Student: A tyrosine in a loop, near a cluster of phenylalanines, marks this site on a bacterial transposase zinc-binding domain-containing protein.

The target is: MATTLEALKAARTDYFRAHWENEELIMEPHCACGEELDEDYYCGSCRRTCNCRFVLCEDARSLEVMQKFIHGNPDFRDFRADVLAGGVED

The starting binder, an 88-residue minibinder, is: NREISEKRWKAYVYIGMRLIRDIKEKIEEEDFSEKELKEIVEEAIEKVRNLLRSMGVEERYVDEVADYVRHKLEEFVERVLEKKRANQ

Structure prediction before any mutation:
Amino acid sequence: MATTLEALKAARTDYFRAHWENEELIMEPHCACGEELDEDYYCGSCRRTCNCRFVLCEDARSLEVMQKFIHGNPDFRDFRADVLAGGVED
Amino acid sequence: NREISEKRWKAYVYIGMRLIRDIKEKIEEEDFSEKELKEIVEEAIEKVRNLLRSMGVEERYVDEVADYVRHKLEEFVERVLEKKRANQ
Repeated sequence: MATTLEALKAARTDYFRAHWENEELIMEPHCACGEELDEDYYCGSCRRTCNCRFVLCEDARSLEVMQKFIHGNPDFRDFRADVLAGGVED
Repeated sequence: NREISEKRWKAYVYIGMRLIRDIKEKIEEEDFSEKELKEIVEEAIEKVRNLLRSMGVEERYVDEVADYVRHKLEEFVERVLEKKRANQ
């Protein structure tokens, strides 16, 4: 079952948003509230440093890459990835 | 491609900075010597390099991103050291 933005917001799950753009993997951190973050992971609206350990993949290609990455890297063992419900791949 | 886009470069930076965040928290919580901090920085940057390589990042961009992350981590460490010296 895919993941919705509403579900992430309700669970207060901060996330990376991942997709392919012109043969390039793009990853952008977000607060659970939806705000885009910068490299310091600070959300001004929530006034906290966001723990982006979930990867929300907009397409199946990025999910496949992220699953291999997460399962193959010990520093990312606590990361999870899933496909965005209603993403570009549906 | 010969040049990476700004968005792709930023994605690597975001990943690298996410990785070192736990290390920065540990540095703030514990009392490490200057020698220990130097060793922690080198270890952290090697983890960043290996992470990027596992993602298939070309070595030149691994170097560029790692240098950026190193600079940020070293700035942080210097602030921690300055704060400690001021409190003594």

How do they meet?

Tutor: The binder's first helix lies against that tyrosine, Y41, and the target's F16 and M27, while its second reaches F69, D75 and F76. All structures and binding outcomes here are computational estimates, and none has been measured.

Student: The first step is K7Y/Y68F/K72P. Binder K7 pairs with target E21 and rests on I26, Y68 hydrogen-bonds to target E39, and K72 grazes E39. How does the variant stack up?

Tutor: Far behind the start in predicted binding, with no reliable pose. Removing a charge and a hydroxyl may both matter, and proline probably disrupts the third helix.

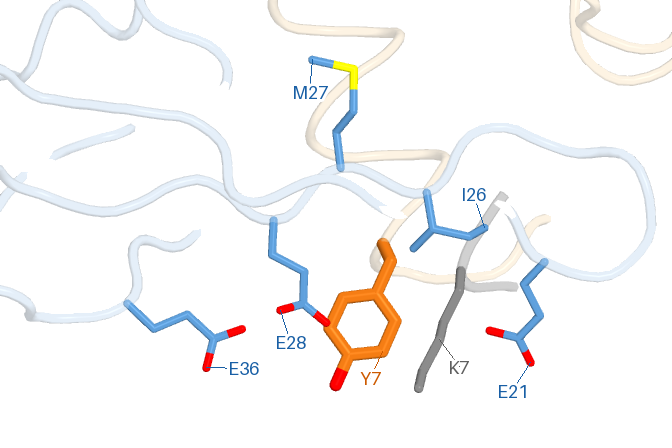
K7Y near target E21 and I26, with the old side chain gray, the new one orange and target residues blue. These views use one predicted model apiece and draw its polar contacts as dashes; the text counts only contacts that most of the models share.

Student: Next is M17T/R18E/K47M. M17 touches target E39. R18 lies against target F16, Y41 and F79 and hydrogen-bonds to N51, while K47 pairs with target D75. What happens to predicted affinity?

Tutor: It falls sharply, and the binder cannot be placed with confidence. Two fewer positive charges and an added acid may suit this largely acidic surface poorly.

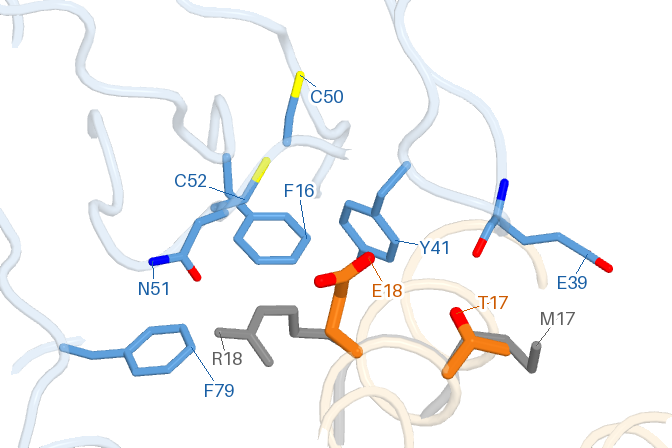
R18E and M17T, overlaid on the earlier pose, near target F16, E39 and Y41.

Student: K47F/K72N replaces the lysines facing target D75 and E39. Does binding suffer, hold or improve?

Tutor: It is predicted to suffer badly, with no trustworthy pose. Phenylalanine cannot form a salt bridge with D75, which may contribute.

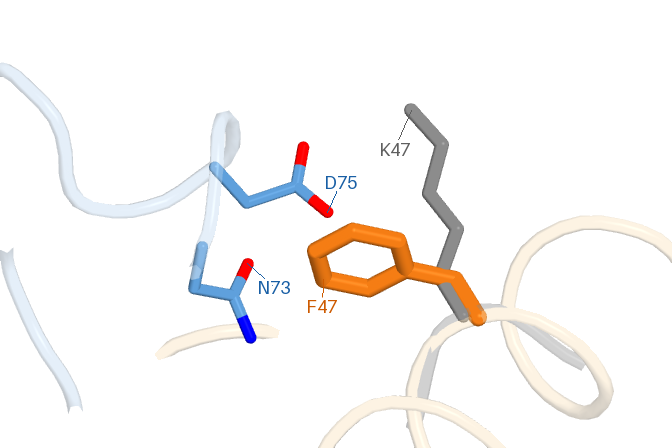
K47F, overlaid on the earlier pose, near target N73 and D75.

Student: I15A/K47H changes the D75 partner again, along with an isoleucine nestled against target F16 and M27. Where does it stand?

Tutor: Roughly level in the predictions, so the start remains the working design. H47 hydrogen-bonds to D75, while A15 only brushes Y41. The pose shifts, and a new salt bridge from binder D22 to target R53 may help offset the lost packing.

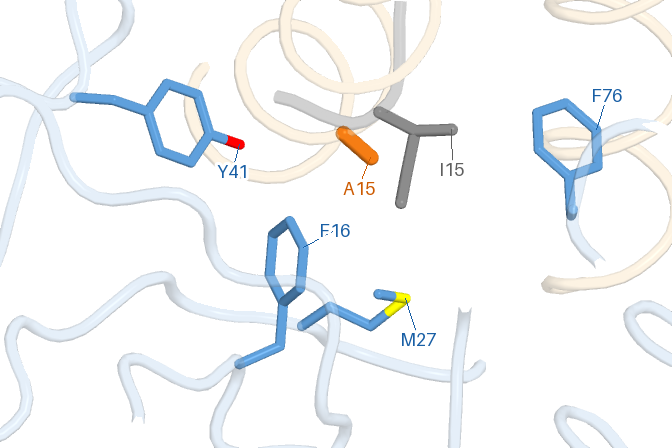
I15A near target F16, M27 and Y41.

Student: In V13I/R18W, the valine touches target E39, and the arginine sits among the aromatics, close to the like-charged target R53. How does predicted affinity respond?

Tutor: It holds steady, and neither substitution is kept. I13 still touches E39. W18 retains the aromatic contacts and hydrogen-bonds to the backbone of target C52, so this position apparently needs no positive charge.

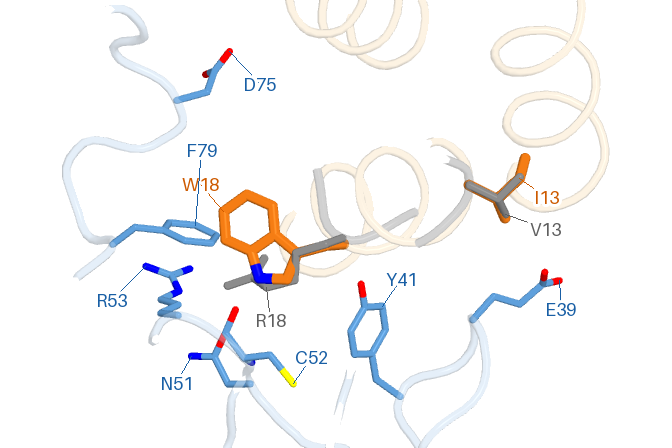
R18W and V13I near target E39, Y41, C52 and F79.

Student: V13R/L51K changes that valine and a leucine resting on target F69 and F76. Is binding harmed or helped?

Tutor: Heavily harmed, by prediction. R13 gains a salt bridge with E39, but K51 leaves the phenylalanines for target N73, and binder R18 loses F16 and F79. The lost hydrophobic packing probably outweighs the new polar contacts.

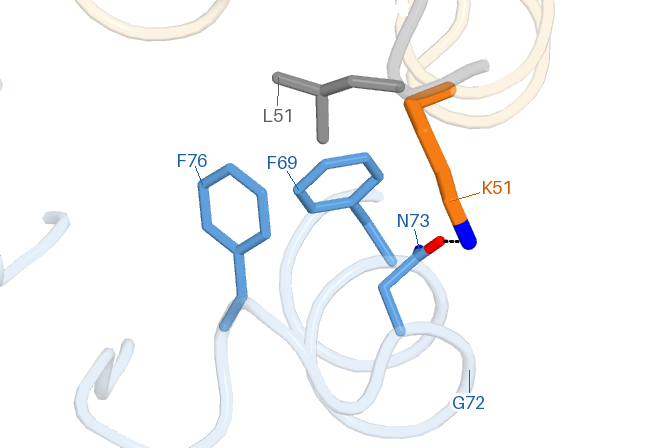
L51K near target F69, N73 and F76.

Student: For A11W/L19H, A11 touches target M27 and L19 touches target F76. How does that compare?

Tutor: Its predicted binding is behind the working design's. W11 reaches F16, M27, F69 and F79, but H19 has no stable partner. The pose shifts, and binder Y14 loses target P29, D38 and E39, perhaps because the bulky indole displaces the helix.

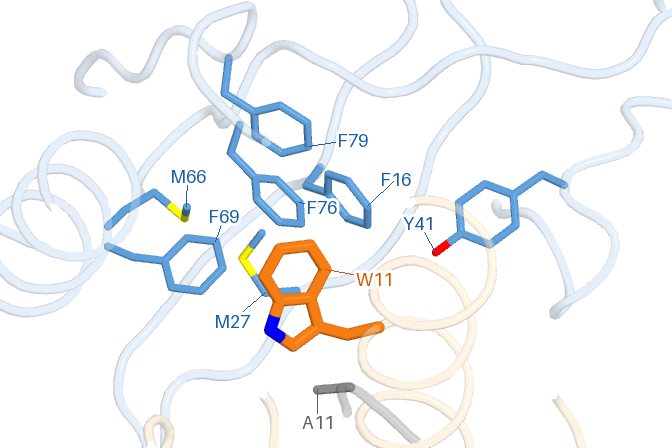
A11W near target F16, M27, F69 and F79.

Student: Now R8K/Y14W/M17F. R8 touches target E24, and M17 touches E39. Y14 lies against target E28, P29, D38 and E39, and its backbone hydrogen-bonds to Y41. What is the change in predicted affinity?

Tutor: A steep fall, without a dependable pose. Larger rings at 14 and 17 may crowd the loop around E39, though no substitution is isolated.

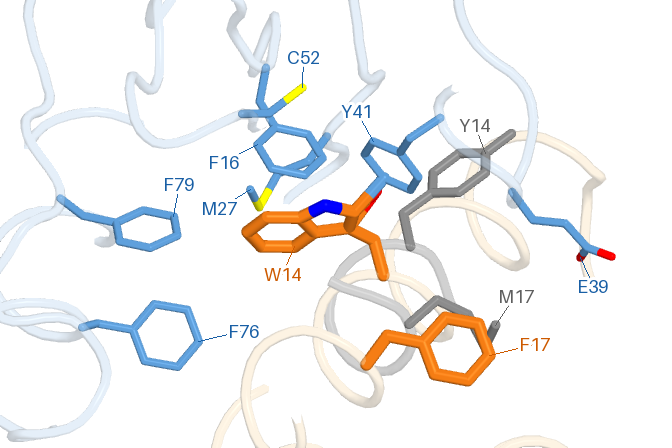
Y14W and M17F near target E39 and Y41.

Student: L19I/D22Y/K72A alters the leucine on target F76, an aspartate with no lasting contact, and the lysine grazing E39. How does binding fare?

Tutor: It is expected to suffer greatly, and no convincing pose emerges. The few contacts those residues had don't explain so large a drop.

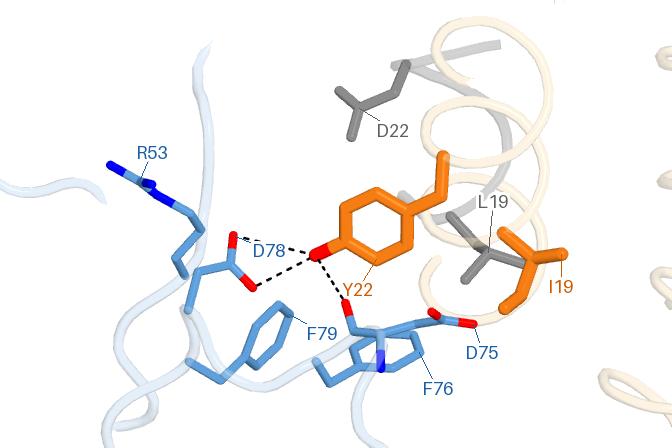
L19I and D22Y near target R53, D75 and F76.

Student: Then comes S5Y/K7R/K72R. S5 hydrogen-bonds to target E24, K7 meets E21 and I26, and K72 is at the edge of E39. Ahead, behind or level?

Tutor: Behind, as modelled. R7 pairs with target E28 instead, and R72 with E39, while Y5 finds no steady partner. The new salt bridges seemingly fail to repay the original contacts along the target's strand.

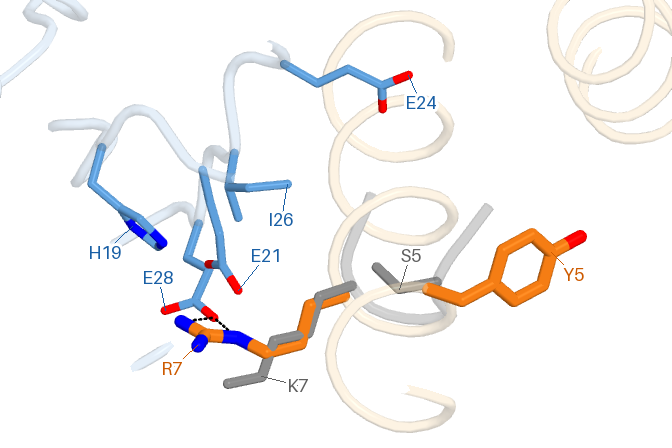
K7R and S5Y near target E21, E24 and E28.

Student: S5R/A11F/L19H replaces residues touching target E24, M27 and F76, respectively. What does predicted affinity do?

Tutor: It drops a long way, leaving the pose uncertain. Again a ring at 11 comes with L19H, so either could be responsible, as could losing the serine.

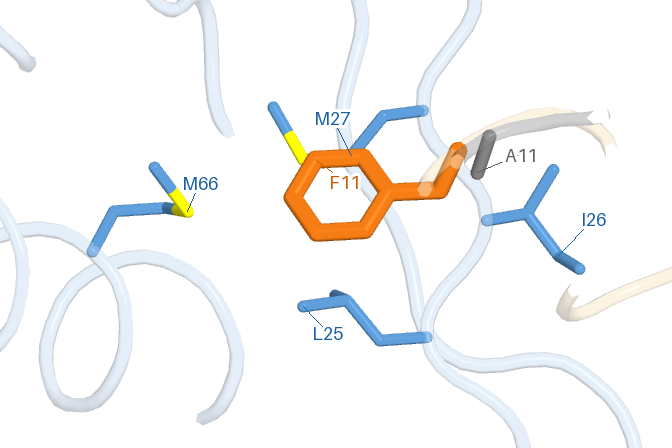
A11F, overlaid on the earlier pose, near target L25, I26 and M27.

Student: S5F/K7V/A11I changes three residues lying along the target's strand from E21 to M27. What becomes of binding?

Tutor: It suffers severely in the predictions, with no credible pose. Hydrophobic side chains cannot replace the polar bonds to E24 and E21, and isoleucine may crowd M27.

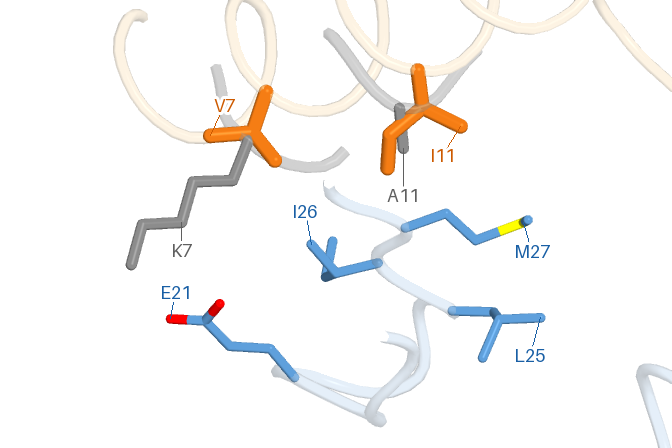
A11I and K7V near target E21, I26 and M27.

Student: In I15L/R18N, I15 sits on target F16 and M27, and R18 spans F16, Y41 and F79, near R53. How does this one stack up?

Tutor: Ahead in predicted binding, and it becomes the working design. L15 keeps F16 and M27 and adds F76 and F79. N18 touches Y41 and hydrogen-bonds to R53 and the C52 backbone. Leucine plausibly fills the hydrophobic patch better while asparagine removes a repulsion, but their shares can't be separated. Binder K47 loses its salt bridge.

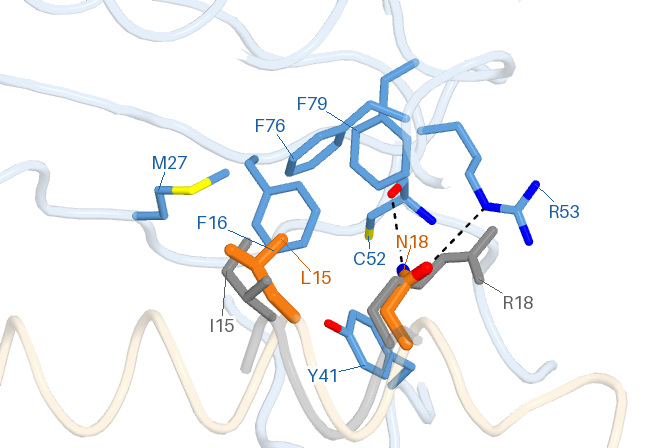
R18N and I15L near target F16, C52, R53, F76 and F79.

Student: On that background comes R8K/K47R/N50R. R8 touches target E24, K47 now only skims D75, and N50 has no regular partner. Does predicted affinity move?

Tutor: It stays about the same, so these are set aside. K8 still touches E24, and both new arginines pair with D75. Such salt bridges may add little when they compete with water.

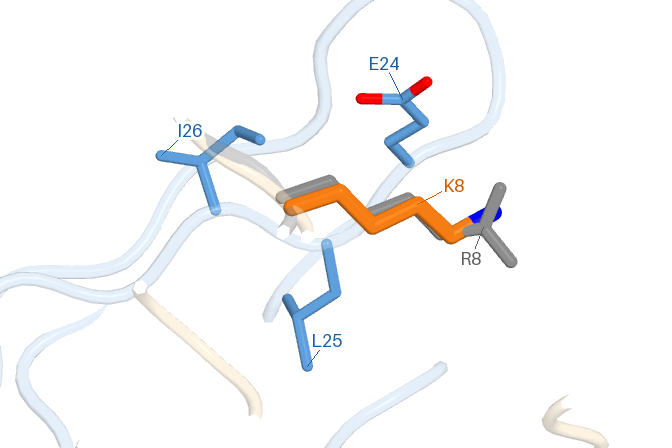
R8K near target E24, L25 and I26.

Student: Next, K7E/Y14F/N18D. K7 rests on target I26, Y14 on E28, P29, D38 and E39, and N18 bonds to C52 and R53. Does binding improve, hold or suffer?

Tutor: It is computed to suffer greatly, and the placement is unreliable. E7 probably repels the target's nearby glutamates. Both variants with an acid at 18 fare poorly, though neither isolates that change or tests it apart from a charge change elsewhere.

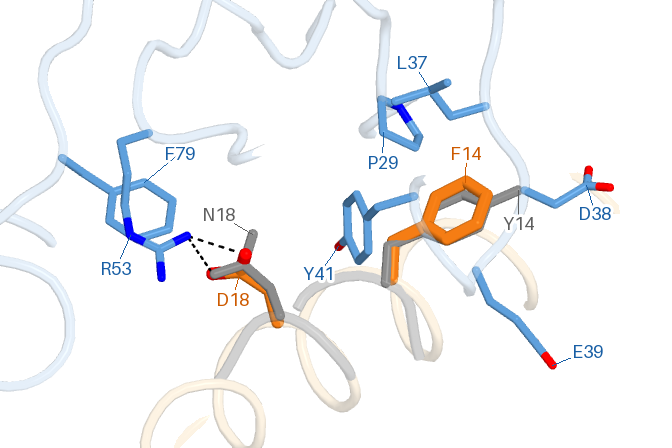
Y14F and N18D near target P29, E39, Y41 and R53.

Student: In R8Q/R21M/K47R, R8 touches target E24 and K47 skims D75. Binder R21 hydrogen-bonds to the backbone of target T49 and C50 and leans on T49 and N51. How does it compare?

Tutor: Far ahead in predicted binding, so all three are kept. Q8 stays on E24 and adds a hydrogen bond to the backbone of target L25. M21 settles against Y41, R47 pairs with D75, and binder S54 gains contact with target N73. Since K47R also appears in a level step, the glutamine's backbone bond and the methionine's aromatic contact are likelier explanations, though unproven.

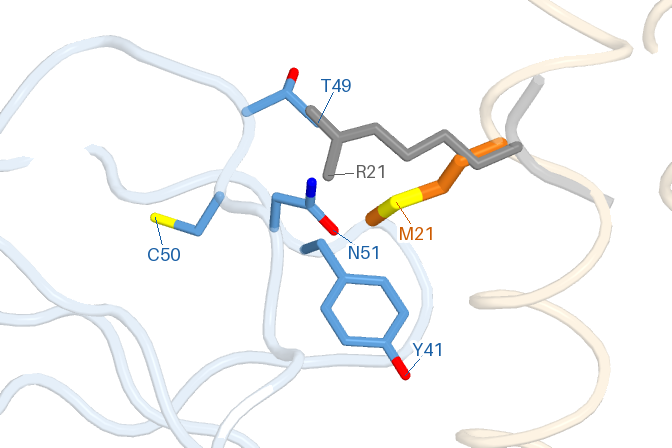
R21M near target Y41, T49, C50 and N51.

Student: Which design is best overall?

Tutor: That one, carrying R8Q/I15L/N18/M21/R47, with asparagine replacing the original arginine at 18. Its modelled interface is confident and its predicted binding far better than the start's.

Its sequence is: NREISEKQWKAYVYLGMNLIMDIKEKIEEEDFSEKELKEIVEEAIERVRNLLRSMGVEERYVDEVADYVRHKLEEFVERVLEKKRANQ

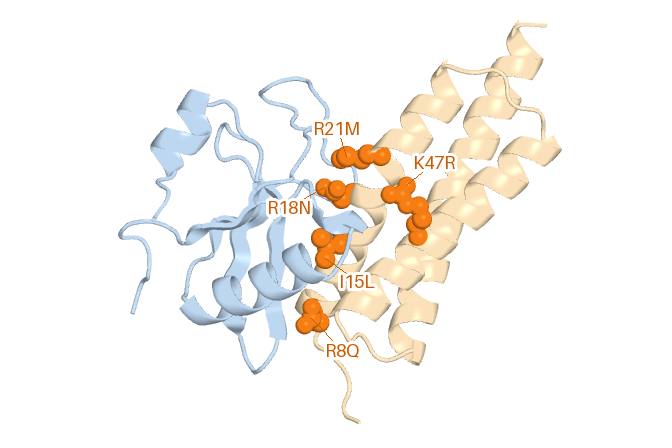
The final complex, with the target pale blue, the binder pale orange and side chains that differ from the start as orange spheres.

Student: So what does this target want?

Tutor: The predictions favor aliphatic side chains on its hydrophobic patch: binder L15 against F16, M27, F76 and F79, with L51 on F76 and M55 on F69 and F76. Around target Y41, they favor binder Y14, a neutral hydrogen-bonding residue at 18 and methionine at 21. The acidic rim suits polar partners: S5 and Q8 by E24, K7 by E21, R47 by D75 and Y68 by E39.

Judging from combined substitutions, they disfavor bulk at binder position 11, acids at 7 or 18, lysine at 51, proline in the third helix, and trading the rim's polar partners for hydrophobic ones. Extra salt bridges bring no dependable predicted gain.